The target is azobenzene reductase from Bacillales.

Target sequence: MKVMVVAGSAREKSNTRGLAQTIKNHLEQLGVDVLFFDAGIHELPIYKGGTEAEHPNVMQLTRYAEEADAFFVCTPEYHSGMSGALKNAFDFLNGDYFRGKPAMIAAVGGGGKGGINALNDLRTVLRALYAFVLPEQYITDAVCYNDRCELVHEDSRTKLNDMAQQLVRVTEALGK

Starting binder, a nanobody numbered sequentially along its chain: EVQLVESGGGLVQAGGSLRLSCVASGITLNDGGMAWYRQPPGNERDWVATIIGGRTGYADSVKGRFTVSRDNAKNTLYLQMNSLEPEDTATYYCWDQDYDIWGQGTLVTVSS

Predicted structure:
């Protein structure tokens, strides 16, 4: 089983990367082959519908999405939406990569009730790509991370582990 | 005014059968993803079954006993539950992915 984990922040230092890394580690402990895509490392050109789609990082993005049996997508909340880098990544993809594949979503919010609008935005985009986005979702706040952007909040790590297990269960049950 | 309304729950003896219905209104069902979840008394909501694009998947605890199906002409999702066990006692909810909505739930009680 292959799961694509997406760290949807283009920032060099990012709690969103720490969130995605935690999910990657949980999935690997379950024996999953993780396809890790990091918007801050695998820089993409701006989507224009042209030859920029031949960029090596775009080809890696599309190869990971094609090979994946399921997805776990992480985003910061920027202006009540997902990051621009993450949305640009999805603009290179189409429904054939996602159709009927399970997906889970999680966000890094600014505190309080922050992050829910980014998740609503992300859920809308993934549904338009025909992914099966499960109802389980989670929002972490900046206080959940240490100075190295590692997720250290115990309850958040436990919840994300439960979500990782659920993604695997649903993916296996649907077959392929 | 989008709604999902579950029905068909009730009291049944172990080994019995029930068919749950989830009728959608304000939307038209298609080949999109829908699921059944259940919440046992005093516990969290657990995944039961999924239907998407003609594919079906079941939790291990219900596989072989439960069947999910969808009739788009009747705008209805079904859960056929056979060989019921006391641990199947729960409130059963349907969920629609496209609208991210839940029904109100229907209670199933399985007596030994």
């Amino acid at each position: 089983m292959k799961v694509m984990v997406v760290a949807g922040s283009a920032r060099e230092k990012s709690n969103t990367r720490g969130l995605a890394q935690t999910i990657k580690n949980h999935l690997e402990q379950l024996g999953v082959d993780v396809l890790f895509f990091d918007a801050g490392i695998h820089e993409l050109p701006i989507y224009k519908g042209g030859t920029e789609a031949e960029h090596p990082n775009v080809m890696q993005l599309t190869r990971y999405a094609e090979e994946a049996d399921a997805f776990f997508v992480c985003t910061p909340e920027y202006h009540s939406g997902m990051s621009g880098a993450l949305k640009n990544a999805f603009d290179f993809l189409n429904g054939d990569y996602f159709r009927g594949k399970p997906a889970m979503i999680a966000a890094v919010g600014g505190g309080g009730k922050g992050g829910i609008n980014a998740l609503n935005d992300l859920r809308t985009v993934l549904r338009a790509l025909y992914a099966f986005v499960l109802p389980e979702q989670y929002i972490t706040d900046a206080v959940c991370y240490n100075d190295r952007c590692e997720l250290v909040h115990e309850d958040s790590r436990t919840k994300l582990n439960d979500m990782a297990q659920q993604l695997v269960r649903v993916t296996e049950a649907l077959g392929k | 005014e989008v709604q999902l309304v579950e029905s068909g729950g009730g009291l049944v003896q172990a080994g019995g059968s029930l068919r749950l219905s989830c009728v959608a209104s304000g939307i038209t069902l298609n080949d999109g993803g829908m699921a059944w979840y259940r919440q046992p008394p005093g516990n969290e909501r657990d995944w039961v079954a999924t239907i998407i694009g003609g594919r079906t998947g079941y939790a291990d605890s219900v596989k072989g006993r439960f069947t999910v199906s969808r009739d788009n002409a009747k705008n209805t999702l079904y859960l056929q539950m056979n060989s019921l066990e006391p641990e199947d006692t729960a409130t059963y909810y349907c969920w629609d992915q496209d609208y991210d909505i839940w029904g109100q739930g229907t209670l199933v009680t399985v007596s030994s």

All structures and outcomes here are inferred from computational predictions rather than measured.

Trial 1. Binder residue D98, in CDR3, makes a hydrogen bond through its backbone to the target's R127. Is the interaction with the target likely to be reinforced by the swap D98Q?

Result: No, it is predicted to be left much as it is. Q98 makes the same backbone hydrogen bond, which suggests that the side chain and its negative charge contribute little here. The starting design remains the template, the best design so far, on which each swap is made and against which it is judged.

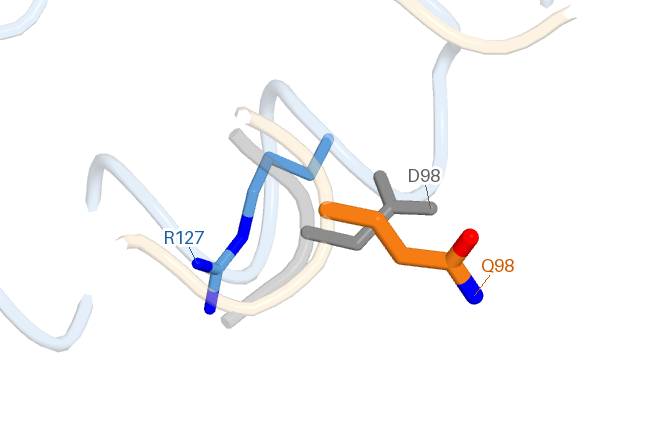
D98Q beside target R127, with the old side chain in gray, the new one in orange and the target in blue. Here and below, any dashes link polar atoms that lie close in one sampled model; the text follows the consensus of the predictions, so the two can differ.

Trial 2. In CDR2, the binder's R55 lies against target L174 and hydrogen bonds to the backbone of target G100, L174 and G175. How does R55F change affinity for the target?

Result: It is predicted to lower it sharply. The variant cannot be placed on the target with confidence, so there are no new contacts to inspect. Phenylalanine offers a nonpolar surface, but its ring cannot donate arginine's hydrogen bonds to backbone carbonyls, and that is probably the costly loss. R55 stays.

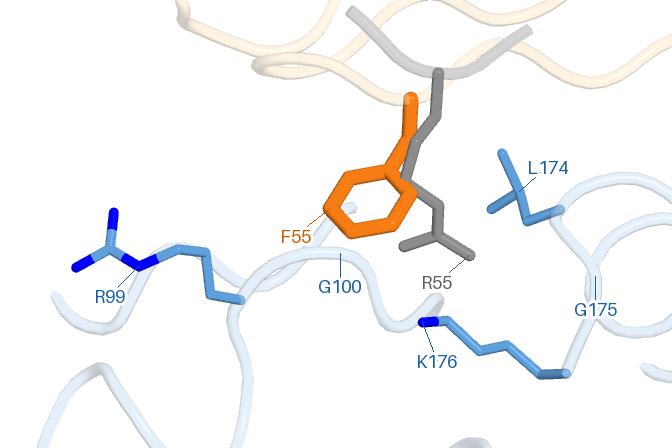
R55F with target R99, G100, L174, G175 and K176.

Trial 3. The binder's Y58, also in CDR2, only grazes target A173. Is the Y58V variant likely to gain or lose affinity?

Result: It is predicted to gain affinity. V58 is just as marginal a neighbor of A173, and elsewhere binder D100 stops packing against target R123. These contacts do not explain the gain. Y58V is carried into the template.

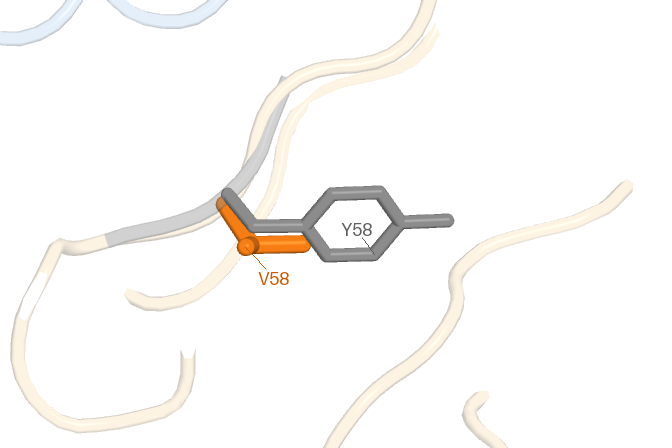
Y58V, with no target residue close enough to be drawn.

Trial 4. Return to binder D98 and its backbone hydrogen bond to target R127. The swap D98E keeps the charge and lengthens the side chain by one carbon. Should this variant bind worse than the template?

Result: No, it is expected to bind about as well. E98 loses the hydrogen bond and only brushes R127. With glutamine and glutamate both tolerated, neither the exact side chain nor that bond seems to matter much. The template keeps D98.

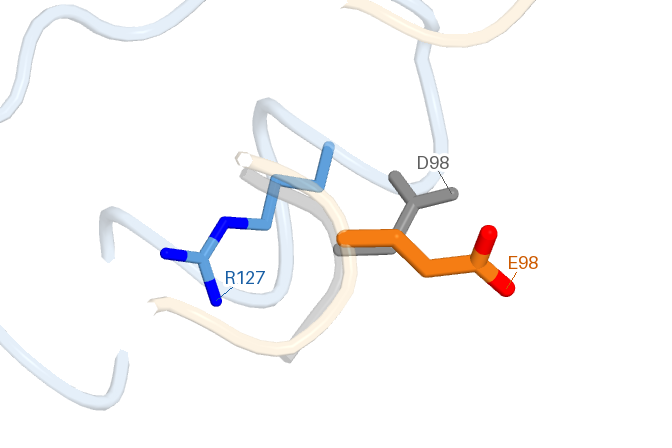
D98E beside target R127.

Trial 5. W95, in the binder's CDR3, rests on F132, L134 and P135, a nonpolar stretch of target loop. If the binder carried W95F, would its binding get stronger?

Result: No, it is predicted to weaken greatly, and no reliable bound arrangement emerges. Phenylalanine is aromatic too, but its single ring probably cannot cover the stretch that tryptophan's fused rings span. A swap that looks conservative can still remove a good deal of surface. W95 is retained.

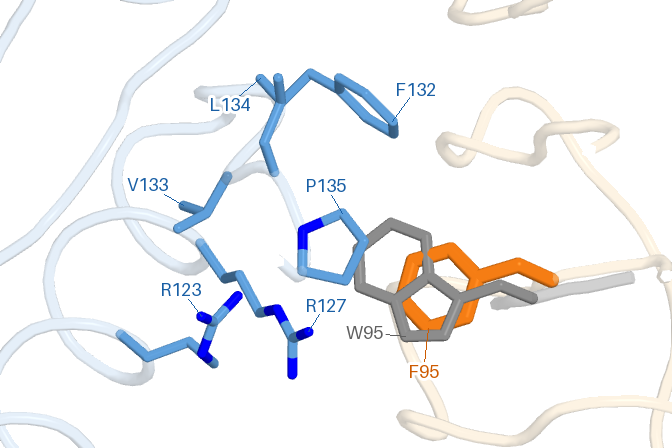
W95F with target R123, R127, F132, V133, L134 and P135.

Trial 6. The binder's T50, in CDR2, sits against target F132 and L174, where the loop meets a helix. Could T50F give the binder a tighter hold?

Result: No, the modelled hold is looser. F50 keeps both neighbors and reaches target V170 as well, but binder I52 loses its contact with L174. The large ring may win its extra contact by disturbing the packing around it. T50 stays in the template.

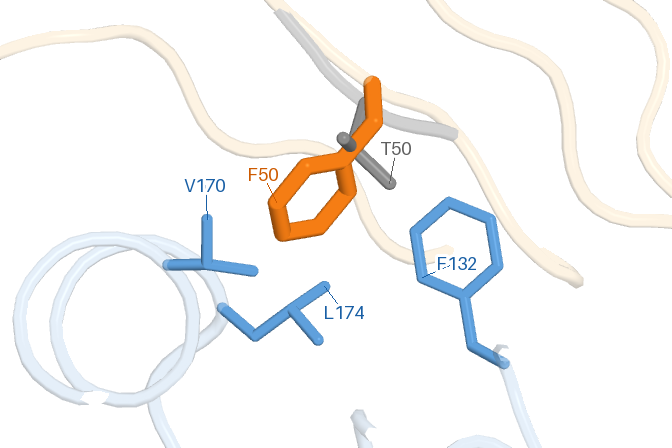
T50F with target F132, V170 and L174.

Trial 7. Nearby in CDR2, binder I52 packs against target G100, F132 and L174. Is the interaction likely to be reinforced by I52L?

Result: Yes, it is predicted to be reinforced. L52 touches G100 and F132, though not L174 in this model, and a salt bridge appears elsewhere between binder E44 and target K159. Leucine has the same size as isoleucine but branches farther from the backbone, which may let the binder settle more comfortably on this nonpolar patch. How much comes from that fit and how much from the salt bridge is unclear. I52L joins Y58V in the template.

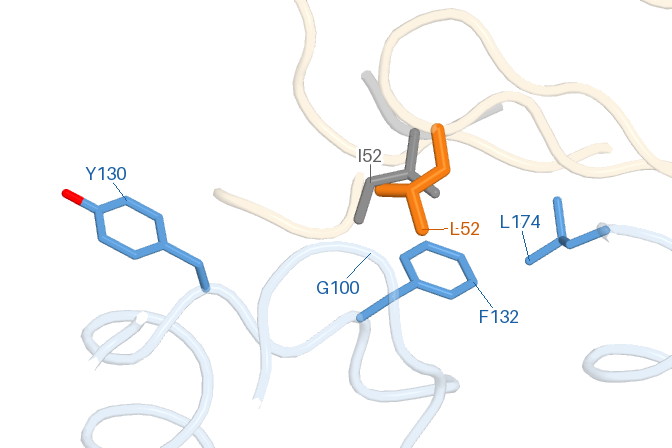
I52L with target G100, Y130, F132 and L174.

Trial 8. G33, in the binder's CDR1, makes only glancing contact with target F132. How does G33A, which adds a methyl group, change affinity?

Result: The predicted affinity falls steeply. A33 does pack against F132, but binder L52 loses its contact with that ring, binder W95 comes away from target L134, and binder W47 from target Q166. The methyl probably acts as a wedge, holding apart surfaces that glycine allows to meet. The template keeps G33.

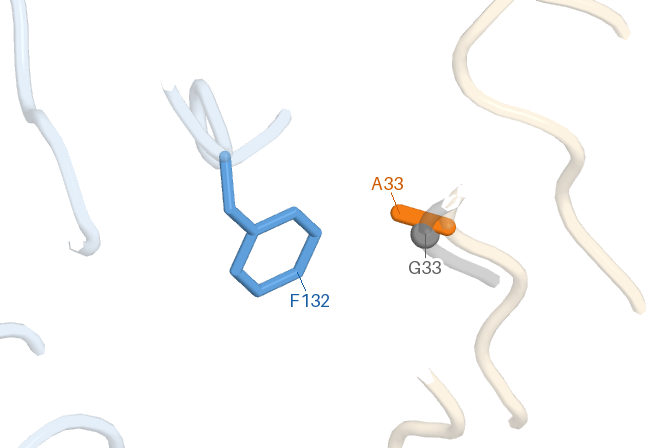
G33A beside target F132.

Trial 9. The binder's Q97, in CDR3, lies against target R127 and F132. Its backbone hydrogen bonds to R127, and its side chain to the backbone of target A131. Is the Q97M variant likely to gain or lose affinity?

Result: It is expected to lose a great deal. M97 keeps the packing and the bond to R127 and also touches target V133, but the bond to A131 is gone. A plausible reading is that a long nonpolar side chain covers polar backbone groups on the target without giving them a partner. The swap is dropped.

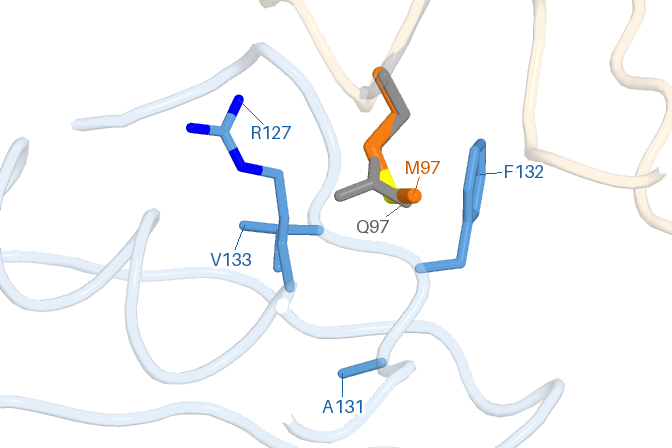
Q97M with target R127, A131, F132 and V133.

Trial 10. Consider binder G33 again, just within reach of target F132. The swap G33Y supplies an aromatic ring there. Should this variant bind worse than the template?

Result: Yes, it is predicted to bind far worse, and the modelled complex is too uncertain to read contacts from. Since alanine and tyrosine both do badly, there may be no room for a side chain at all, or the binder may need the backbone flexibility of glycine. G33 stays.

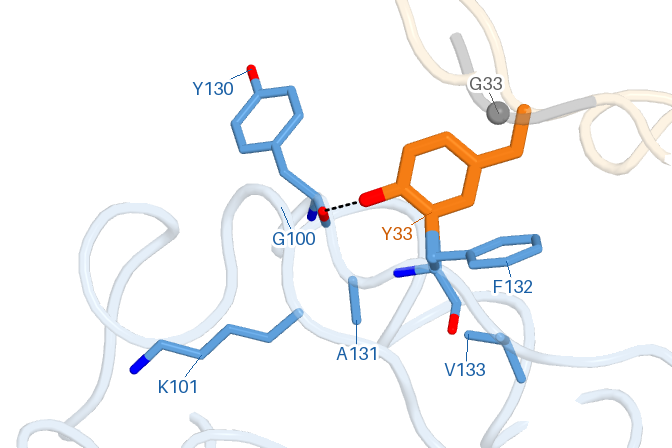
G33Y with target G100, K101, Y130, A131, F132 and V133.

Trial 11. D100, in the binder's CDR3, forms a salt bridge with R123 on a target helix. If the binder carried D100I, would its binding get stronger?

Result: No, the computed binding weakens instead. I100 packs against R123 but cannot pair with its positive charge, and nonpolar contact appears to be an inadequate substitute. Compare binder D98, which makes no salt bridge and can give up its charge with little predicted effect. The template keeps D100.

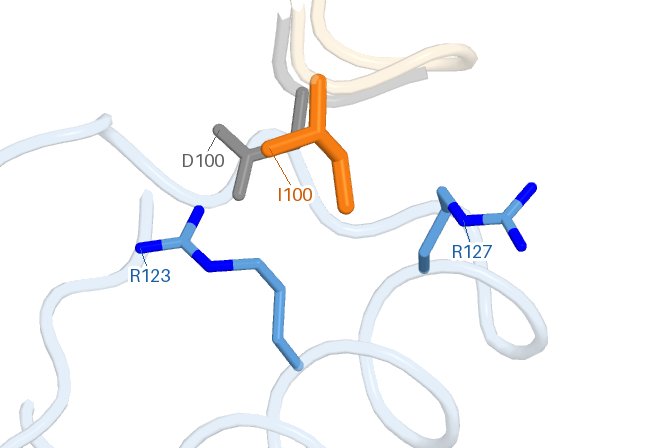
D100I with target R123 and R127.

Trial 12. Binder T50 still sits against target F132 and L174. Could T50Y, with both a ring and a hydroxyl, give a tighter hold?

Result: No, a much looser hold is predicted. Y50 touches target F132, L134 and V170 and hydrogen bonds to target Q166, while giving up L174. Both aromatic swaps at this position add contacts and both fare worse, which suggests that the space suits a small residue. More contacts need not mean a better fit. T50 is retained.

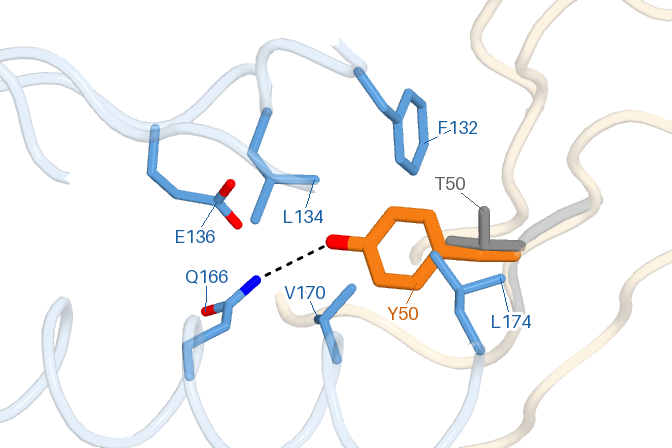
T50Y with target F132, L134, E136, Q166, V170 and L174.

Trial 13. Binder Q97 still packs against target R127 and F132, with hydrogen bonds to R127 and to the backbone of target A131. Is the interaction likely to be reinforced by Q97S?

Result: Yes, the prediction is a stronger interaction. S97 keeps only the packing against F132, so the contacts alone do not account for the gain. Serine and methionine both lose the bond to A131, with opposite outcomes, so that bond is unlikely to be essential. Perhaps a short polar side chain relieves crowding and leaves the target's backbone open to water, whereas methionine covers it. Q97S is carried into the template.

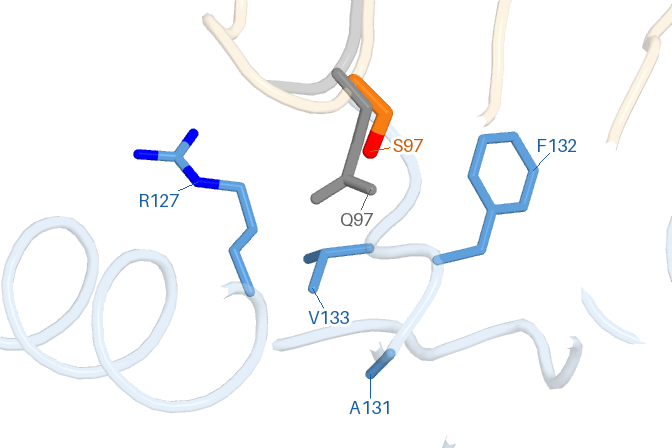
Q97S with target R127, A131, F132 and V133.

Trial 14. The binder's T28, in CDR1, has no consistent contact with the target. How does T28D change affinity?

Result: The predicted affinity is essentially unchanged. D28 finds no lasting partner either, so the added negative charge is probably too far from the target to matter. The template keeps T28.

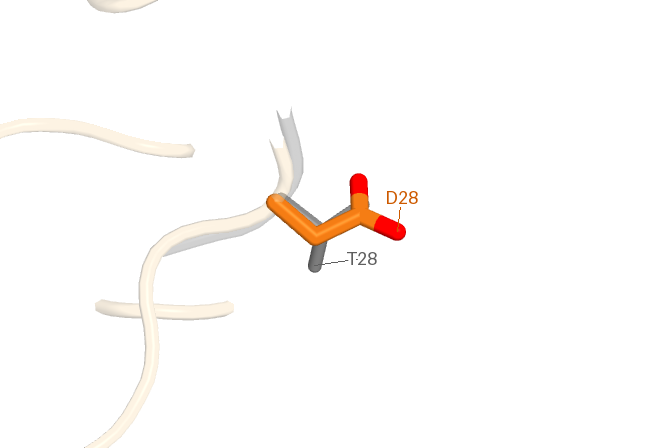
T28D, with no target residue near enough to be shown.

Trial 15. Binder N30, in the same loop, also lacks a regular partner on the target. Is the N30D variant likely to gain or lose affinity?

Result: Likely neither, as the computed affinity holds. D30 has nearly the same shape as asparagine and likewise makes no persistent contact, so this part of CDR1 appears to lie outside the working interface. N30 stays.

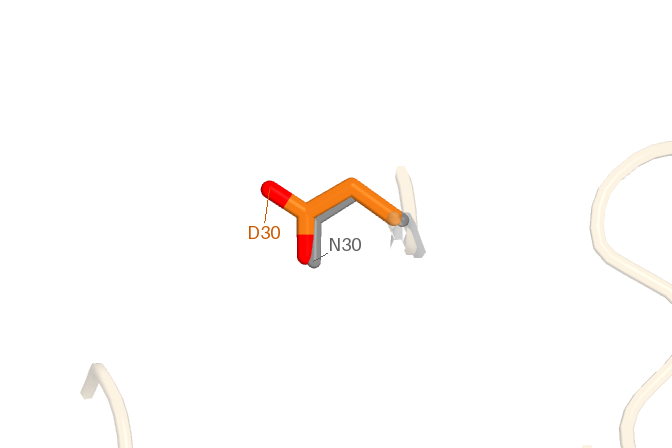
N30D, with no target residue close enough to appear.

Trial 16. The template's V58 lightly touches target A173, and V58Y restores the starting residue. Should this variant bind worse than the template?

Result: No, it is expected to bind about the same. Y58 grazes A173 just as valine does. The earlier advantage of valine does not reappear with L52 and S97 present, so it may have depended on the surrounding sequence or on variation between predictions. The template keeps V58.

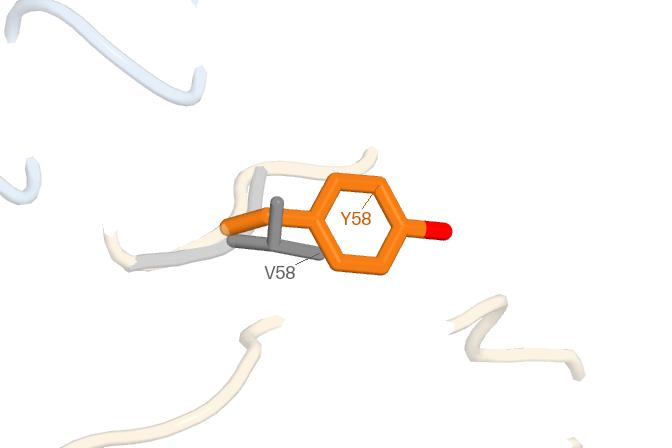
V58Y, with no target residue near enough to be drawn.

The best design overall carries I52L, Y58V and Q97S. It is predicted to bind far better than the starting design, and its interface is modelled with confidence.

Final sequence: EVQLVESGGGLVQAGGSLRLSCVASGITLNDGGMAWYRQPPGNERDWVATILGGRTGVADSVKGRFTVSRDNAKNTLYLQMNSLEPEDTATYYCWDSDYDIWGQGTLVTVSS

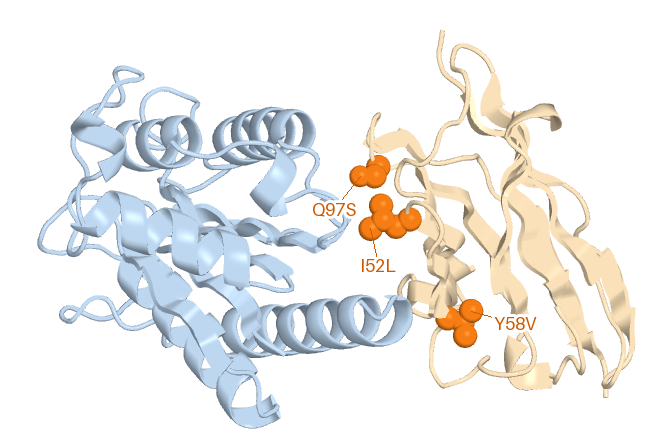
The whole final complex, with the target in pale blue, the binder in pale orange and the side chains that differ from the start as orange spheres.

What, then, does this target want from a binder? The predictions favor close, uncrowded packing over the nonpolar surface formed by target F132, L134, P135, V170 and L174. On the binder, that means a broad tryptophan at 95, leucine at 52, a small residue such as threonine at 50, a short polar serine at 97 and glycine at 33. The binder's framework also takes part, although no trial tests these residues: W47 lies along target Q166, R169, V170 and A173, Y37 and W102 meet target P135, and Y37 hydrogen bonds to target E136.

Around that surface, the predictions favor matched polar partners, with binder R55 donating hydrogen bonds to the target backbone at G100 and G175, and binder D100 pairing with target R123. Binder positions 28, 30 and 98 tolerate the swaps tried, and position 58 accepts valine or tyrosine in the final design. The changes to avoid in the binder, as far as the predictions go, are adding a side chain at 33, placing an aromatic ring at 50 or methionine at 97, shrinking W95, and trading R55 or D100 for a nonpolar residue.